# Substitutions in a minibinder for DNA polymerase III subunits gamma and tau

The target comes from Litoreibacter DNA polymerase III subunits gamma and tau, and may represent a single domain.

Target sequence: MKFSTKEDLEIPIDDAFSMLSDFDGFERAILRRGADVARTDKMDHVGVGMSWKARATVRGKKRDFDAKLVEYDRPNQMLFEVKTKNMASTFLVELVPLSRARTRMRIELDVKPQTLSARLLMQSAKLARNTLNRRYKTRIAHFASDLEERHKKGMRTAGVS

Starting minibinder: NSESEEEELEELIEEAEELAEELEELIEEFEESGGDDEELEEKIKKVENQLAEVIEETLLYFF

A model of the two together, with the target as the first chain:
Amino acid sequence: MKFSTKEDLEIPIDDAFSMLSDFDGFERAILRRGADVARTDKMDHVGVGMSWKARATVRGKKRDFDAKLVEYDRPNQMLFEVKTKNMASTFLVELVPLSRARTRMRIELDVKPQTLSARLLMQSAKLARNTLNRRYKTRIAHFASDLEERHKKGMRTAGVS
Amino acid sequence: NSESEEEELEELIEEAEELAEELEELIEEFEESGGDDEELEEKIKKVENQLAEVIEETLLYFF
Repeated sequence: MKFSTKEDLEIPIDDAFSMLSDFDGFERAILRRGADVARTDKMDHVGVGMSWKARATVRGKKRDFDAKLVEYDRPNQMLFEVKTKNMASTFLVELVPLSRARTRMRIELDVKPQTLSARLLMQSAKLARNTLNRRYKTRIAHFASDLEERHKKGMRTAGVS
Repeated sequence: NSESEEEELEELIEEAEELAEELEELIEEFEESGGDDEELEEKIKKVENQLAEVIEETLLYFF
């Protein structure tokens, strides 16, 4: 099952990509929210092969997932593989310049069941696809708004107006 | 605690299957009415939303 949405950012493409690839920043934010995340690779630079193990609480239960960066094409796109016991997912971030100051961000989630139980869940999910798609778009719109706000604050801090 | 996690996932799947069956029955009823029953349409939306909540907690929580 695939979810895809586009958001137009008032952010130049190189700045947008830098914000979206600030993995140390994302790791710190995840830890602040009380979830666990740790690197599972030994790389000393950003690129394909970076990996994480994370633990988040879902419906009162802690769940583990593994993530890998499998494509890293600055400033155009990143592709992640995210795996749990029951699901294998890909998470695509694609950037296209609209102008020198504006970027179109496409975020795509593709979820593939790995077990019989997960396949049954995904069959049920098809009946709620329209609602799930609306919720996905809303969440990505909020994420895009937060990116723009942080970029605007970063410009004020650096003395750029 | 993999046994406990497996049991809870099974409960979520069972809940989703029950909601999906209810939704399919309501859709059949709505189609038999000629697609003109407001009460059935409202029930369909409600059950679809409940199903989406169950699915979202297992698939889309990360967003």

Every structure and outcome here is a computer prediction of the interface, not a laboratory measurement.

## Variant 1: Tyr61Glu

Tyr61Glu, in the binder's second helix, yields predicted binding about equal to that of the starting sequence, our first working design. Neither has a reliable placement on the target, so the trade of a ring for an acid cannot be read through contacts. Tyr61 stays.

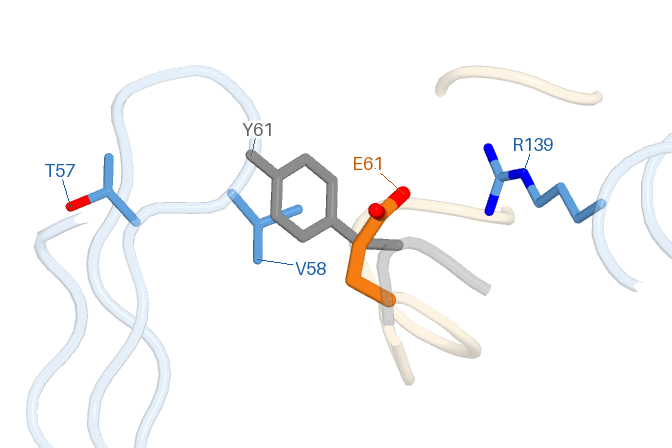
Tyr61Glu with target Thr57, Val58 and Arg139, showing the old side chain in gray, the new in orange and target residues in blue. Only one of the repeated predictions is pictured each time, with dashes for its possible hydrogen bonds; only those that persist from model to model count as bonds in the text.

## Variant 2: Glu48Gly

Glu48Gly in the second helix leaves predicted binding about as is. Glycine removes a charge and tends to loosen helices, but the binder's position is uncertain either way. Glu48 stays.

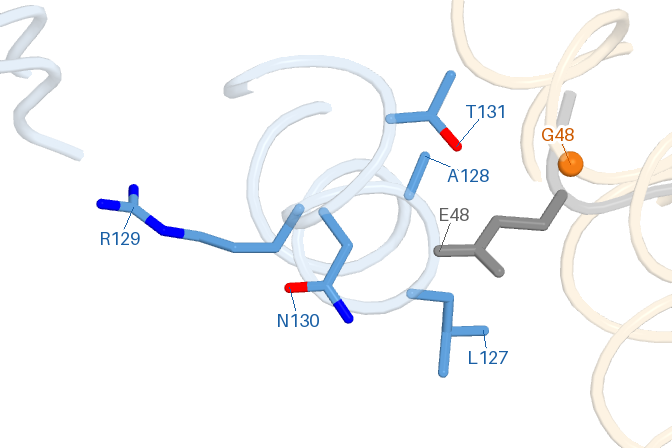
Glu48Gly with target Leu127 through Thr131.

## Variant 3: Phe63Leu

Here's the takeaway for Phe63Leu, at the binder's tail: predicted binding holds steady. The smaller hydrophobic residue still gives no dependable complex, and Phe63 remains.

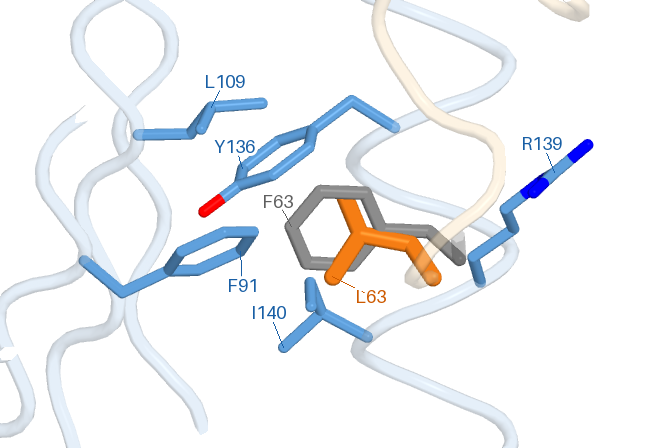
Phe63Leu with target Phe91, Leu109, Tyr136 and Ile140.

## Variant 4: Glu48Leu, Glu56Tyr and Tyr61Lys

Glu48Leu, Glu56Tyr and Tyr61Lys, applied to the second helix, yield a looser predicted binder. They remove two acids and add a base, but there are no trustworthy contacts to explain the decline. None is kept.

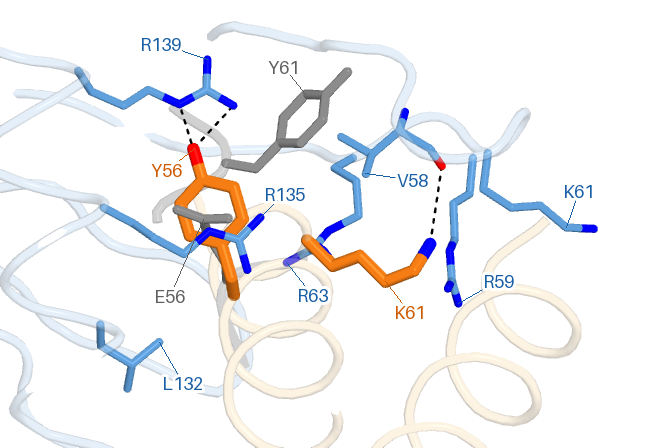
Glu56Tyr and Tyr61Lys with target Arg59, Lys61, Arg63, Arg135 and Arg139.

## Variant 5: Glu53Asp

Glu53Asp in the second helix strengthens predicted binding. The binder now settles into a definite position, with Asp53 forming a salt bridge to the target's helical Arg135. The charge is unchanged, so the shorter side chain may simply fit better here. This becomes the working design.

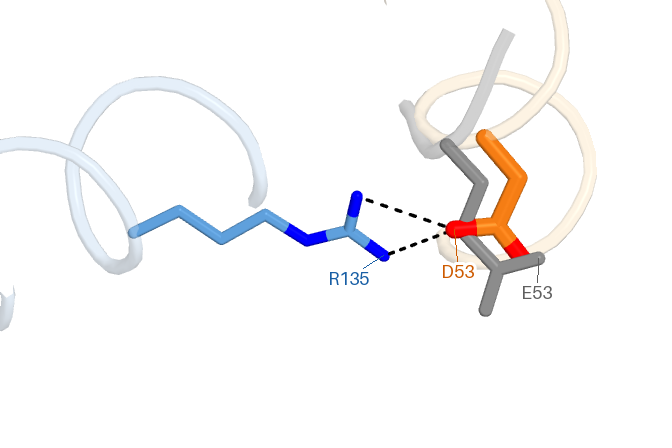
Glu53Asp with target Arg135.

## Variant 6: Leu51Ala, Glu56Trp and Leu60Gln

For Leu51Ala, Glu56Trp and Leu60Gln, all in the second helix, predicted binding deteriorates sharply. In the working design, Leu51 rests on target Leu127 and Ala128, and Leu60 on target Val58. Glu56 lies against target Leu132 and pairs with Arg135 and Arg139. The variant has no reliable placement, plausibly because it gives up both hydrophobic contact and charge pairing. It is dropped.

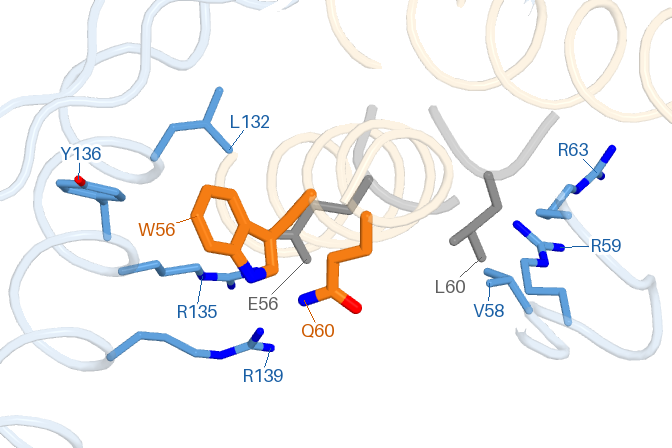
Glu56Trp and Leu60Gln with target Val58, Leu132, Arg135 and Arg139.

## Variant 7: Glu48Ile, Glu56Gln and Phe62Ala

Glu48Ile, Glu56Gln and Phe62Ala, again in the second helix, yield a looser predicted binder. Isoleucine cannot make Glu48's side-chain hydrogen bonding to target Thr131, and glutamine cannot form Glu56's salt bridges. Alanine offers little to replace Phe62's ring against target Asn86, Met87, Ala118 and Leu121. Any of these losses could explain why the complex becomes uncertain, and all three substitutions are discarded.

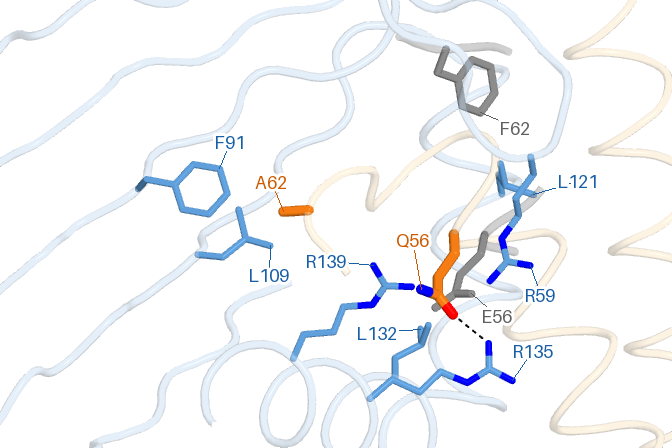
Glu56Gln and Phe62Ala with target Leu121, Leu132, Arg135 and Arg139.

## Variant 8: Glu17Gln

Glu17Gln in the first helix leaves predicted binding essentially as is. Both side chains only graze target Leu120 and Ser124, which suggests the charge matters little here. Binder Ala20 picks up contact with target Ser124, without evident benefit. Glu17 stays.

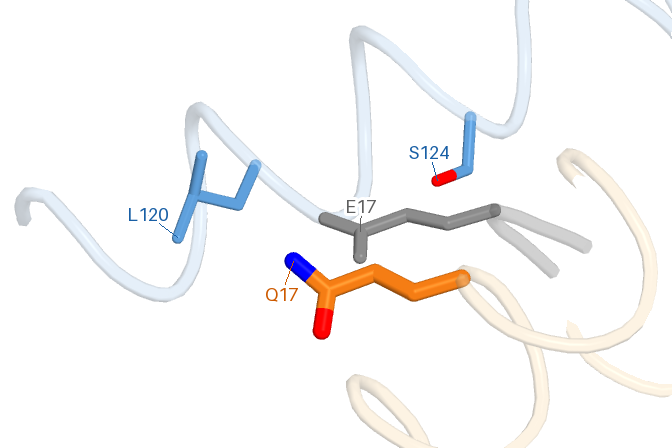
Glu17Gln with target Leu120 and Ser124.

## Variant 9: Leu23Gln, Asp53Tyr and Phe62Val

The takeaway for Leu23Gln in the first helix, with Asp53Tyr and Phe62Val in the second: predicted binding deteriorates. Leu23 touches target Leu127, Asp53 pairs with target Arg135, and Phe62 reaches target Met87 and Leu121. The replacements are respectively more polar, uncharged and shorter, and the binder's position becomes doubtful. Their effects cannot be separated, and none is kept.

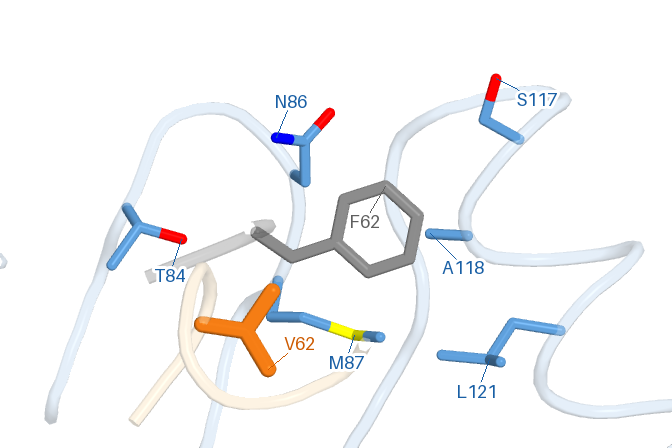
Phe62Val, overlaid on the earlier design's pose, with target Asn86, Met87, Ala118 and Leu121.

## Variant 10: Glu8Tyr

Glu8Tyr, applied to the first helix, yields a binder predicted to match the working design. A salt bridge to target Lys61 gives way to tyrosine leaning on that lysine, while binder Tyr61 gains contact with target Phe65. The gains may offset the lost charge pair. Glu8 remains.

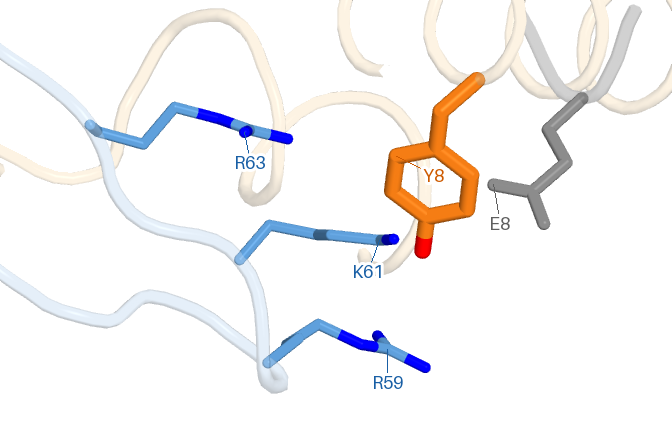
Glu8Tyr with target Arg59, Lys61 and Arg63.

## Variant 11: Leu23Tyr, Ile55Leu and Phe63Arg

Leu23Tyr, Ile55Leu and Phe63Arg, in the first helix, second helix and tail, greatly weaken predicted binding. Ile55 normally nestles against target Leu121, Ser124 and Ala125, while Phe63 only brushes target Met87 and its neighbors. Reshaping position 55, adding bulk by target Leu127 or charging the tail could each be why no credible complex forms. The variant is set aside.

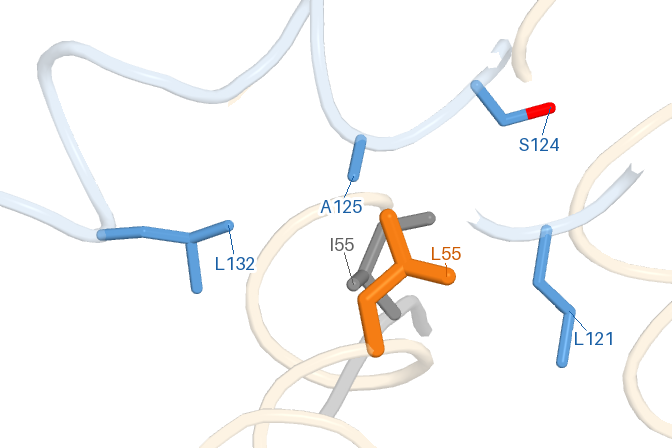
Ile55Leu with target Leu121, Ser124, Ala125 and Leu132.

## Variant 12: Phe62Met

Here's the takeaway for Phe62Met, at the end of the second helix: predicted binding improves. Methionine keeps the backbone hydrogen bond to target Thr84 and the contacts with Asn86, Ala118 and Leu121. It loses target Met87 but gains Ser117 and a backbone hydrogen bond to Asn86. A long, flexible side chain may fit this junction of loop and helix better than a rigid ring. Met62 joins the working design.

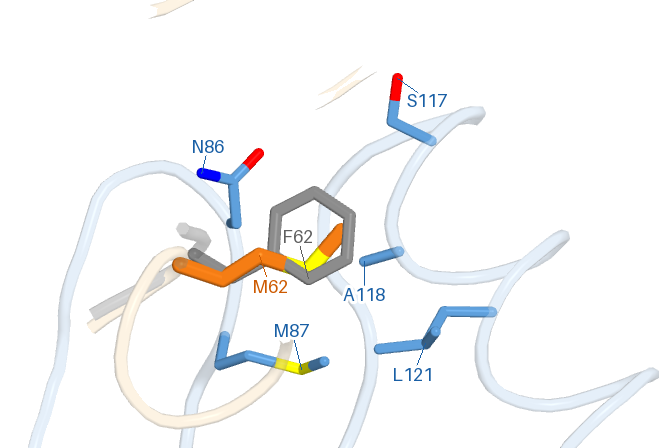
Phe62Met with target Asn86, Met87, Ser117, Ala118 and Leu121.

## Variant 13: Glu5Asp, Glu8Tyr and Asn49Glu

Glu5Asp and Glu8Tyr in the first helix, plus Asn49Glu in the second, yield about the same predicted binding. Asp5 keeps the salt bridge to target Arg63, but Tyr8 loses one to target Arg59 and only skims Lys61. Glu49 turns hydrogen bonding with target Arg135 into salt bridges with Arg134 and Arg135. The rearranged charges bring no net gain and are not adopted.

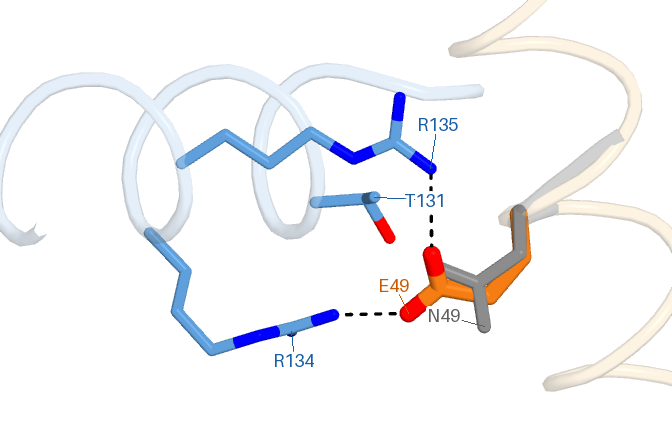
Asn49Glu with target Thr131, Arg134 and Arg135.

## Variant 14: Leu12Tyr, Ala52Leu and Leu59Ala

Leu12Tyr in the first helix, with Ala52Leu and Leu59Ala in the second, severely weakens predicted binding. Leu12 lies along target Arg59, Ala52 fits against target Thr131 and Leu132, and Leu59 meets target Met87, Leu121 and Met122. Crowding at the first two sites or a cavity at the third could explain the loss of a definite complex. None is carried forward.

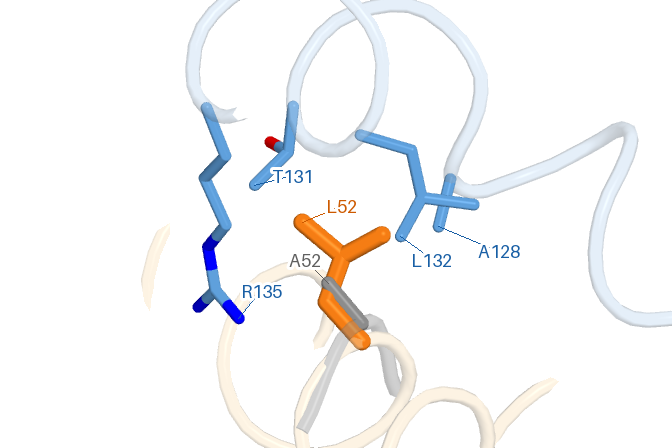
Ala52Leu, overlaid on the earlier design's pose, with target Ala128, Thr131, Leu132 and Arg135.

## Variant 15: Leu23Lys, Asp53Asn and Tyr61Ile

For Leu23Lys in the first helix, with Asp53Asn and Tyr61Ile in the second, predicted binding improves. Lys23 preserves contact with target Leu127 and adds a hydrogen bond to its backbone, using both its greasy stem and its polar tip. Asn53 holds target Arg135 through a hydrogen bond, so a charge appears dispensable there. Ile61 lies against target Arg59 and Arg63, whereas tyrosine touched Val58 and made a backbone hydrogen bond to Arg63. All three enter the working design, with no way to apportion the credit.

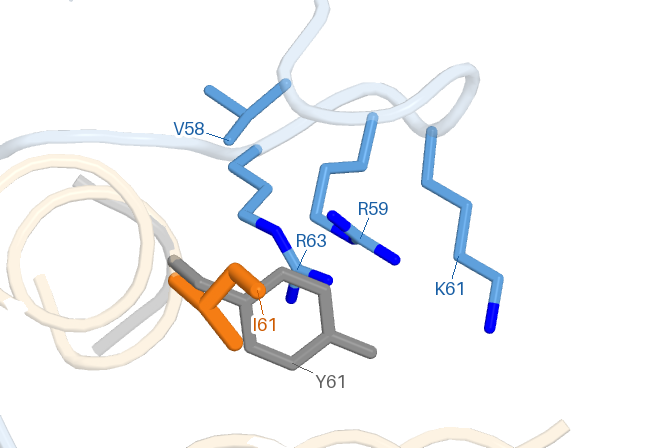
Tyr61Ile with target Val58, Arg59, Lys61 and Arg63.

## Variant 16: Leu59Phe

Leu59Phe, applied to the second helix, yields a looser predicted binder. The ring keeps leucine's contacts with target Met87 and Leu121 and also reaches Met122. Those contacts do not explain the decline, though phenylalanine may be too bulky for the site. Leu59 stays.

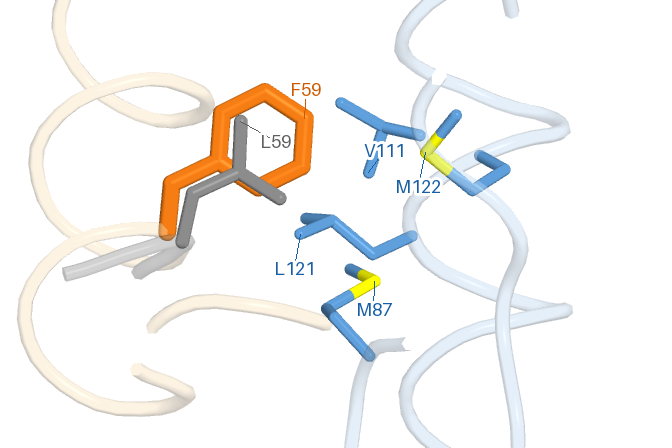
Leu59Phe with target Met87, Val111, Leu121 and Met122.

## Variant 17: Asn49Glu

Asn49Glu alone, in the second helix, leaves predicted binding about as is. Asparagine only lightly touches target Thr131, Arg134 and Arg135, while glutamate forms salt bridges with both arginines. Exposed charge pairs compete with water, which may be why they add so little. Asn49 remains.

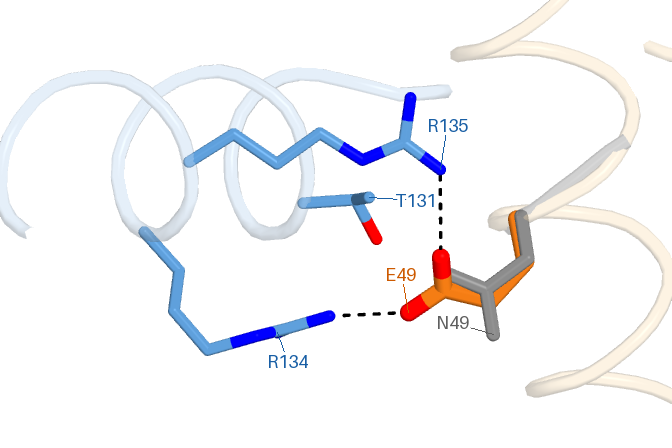
Asn49Glu with target Thr131, Arg134 and Arg135.

## Variant 18: Glu5Asp, Ile13Val and Ala20Ser

The takeaway for Glu5Asp, Ile13Val and Ala20Ser, all in the first helix: predicted binding improves. Asp5 pairs with target Lys61 as well as Arg63. Val13, although smaller, extends its contacts from target Ser117 to Leu120 and Leu121. Ser20 stays against target Ser124 and Leu127 and adds a hydrogen bond to Ser124. Together they may seat this helix more snugly, and all three join the working design.

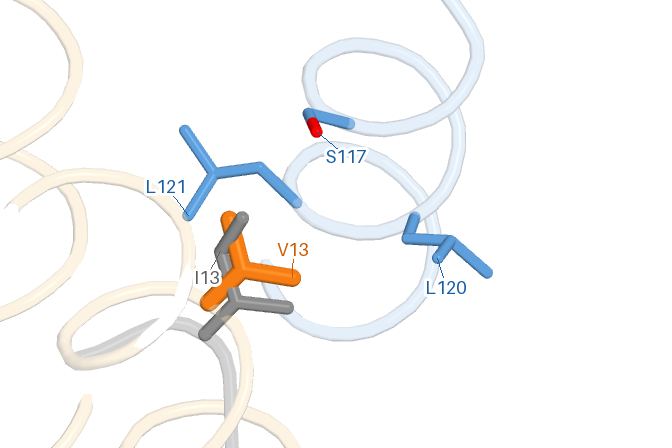
Ile13Val with target Ser117, Leu120 and Leu121.

## Variant 19: Ile55Gln

Ile55Gln, applied to the second helix, yields a far looser predicted binder. Isoleucine sits among target Leu121, Ser124, Ala125 and Leu132, and with glutamine the binder has no reliable placement. A polar amide probably suits this largely hydrophobic patch poorly. Ile55 stays.

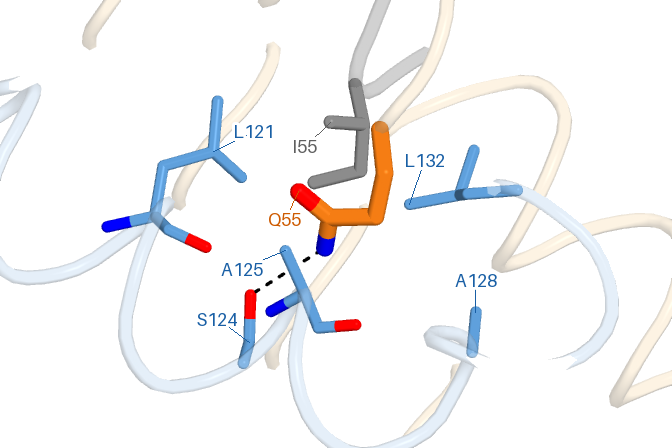
Ile55Gln with target Leu121, Ser124, Ala125, Ala128 and Leu132.

## What the predictions favor

The best design overall is variant 18, with a confidently modelled interface and far better predicted binding than the start. It carries Glu5Asp, Ile13Val, Ala20Ser, Leu23Lys, Glu53Asn, Tyr61Ile and Phe62Met.

Final sequence: NSESDEEELEELVEEAEELSEEKEELIEEFEESGGDDEELEEKIKKVENQLANVIEETLLIMF

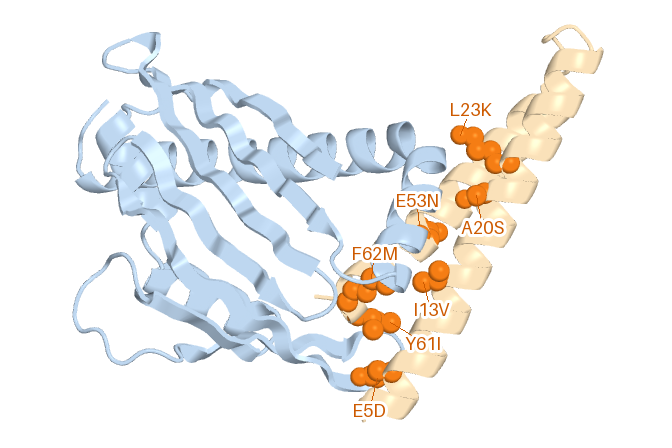
The final complex, with the target in pale blue, the binder in pale orange and side chains that differ from the start as orange spheres.

The predictions favor a hydrophobic face on the binder's second helix, laid against the target's helical surface from Ser117 to Leu132 and nearby Met87. Single substitutions support isoleucine over glutamine at 55, leucine over phenylalanine at 59 and methionine over phenylalanine at 62. Leu51, Ala52 and Leu60 extend this face, though they are only tested in groups. On the first helix, small Val13 and Ser20 and the long Lys23 fit along the same target surface.

Around that core, the favored side chains are acidic or polar. Binder Glu56 pairs with target Arg135 and Arg139, a short Asp or Asn at 53 engages Arg135, and Glu48 hydrogen bonds to target Thr131. Binder Asp5, Glu8 and Glu57 meet the target's basic cluster of Arg59, Lys61 and Arg63.

The predictions argue against a polar residue at 55, extra bulk at 59, and combinations that strip Glu56's charge or shrink the core's hydrophobic side chains. Extra salt bridges at 49 bring no predicted gain, so a close fit appears to matter more than simply adding contacts.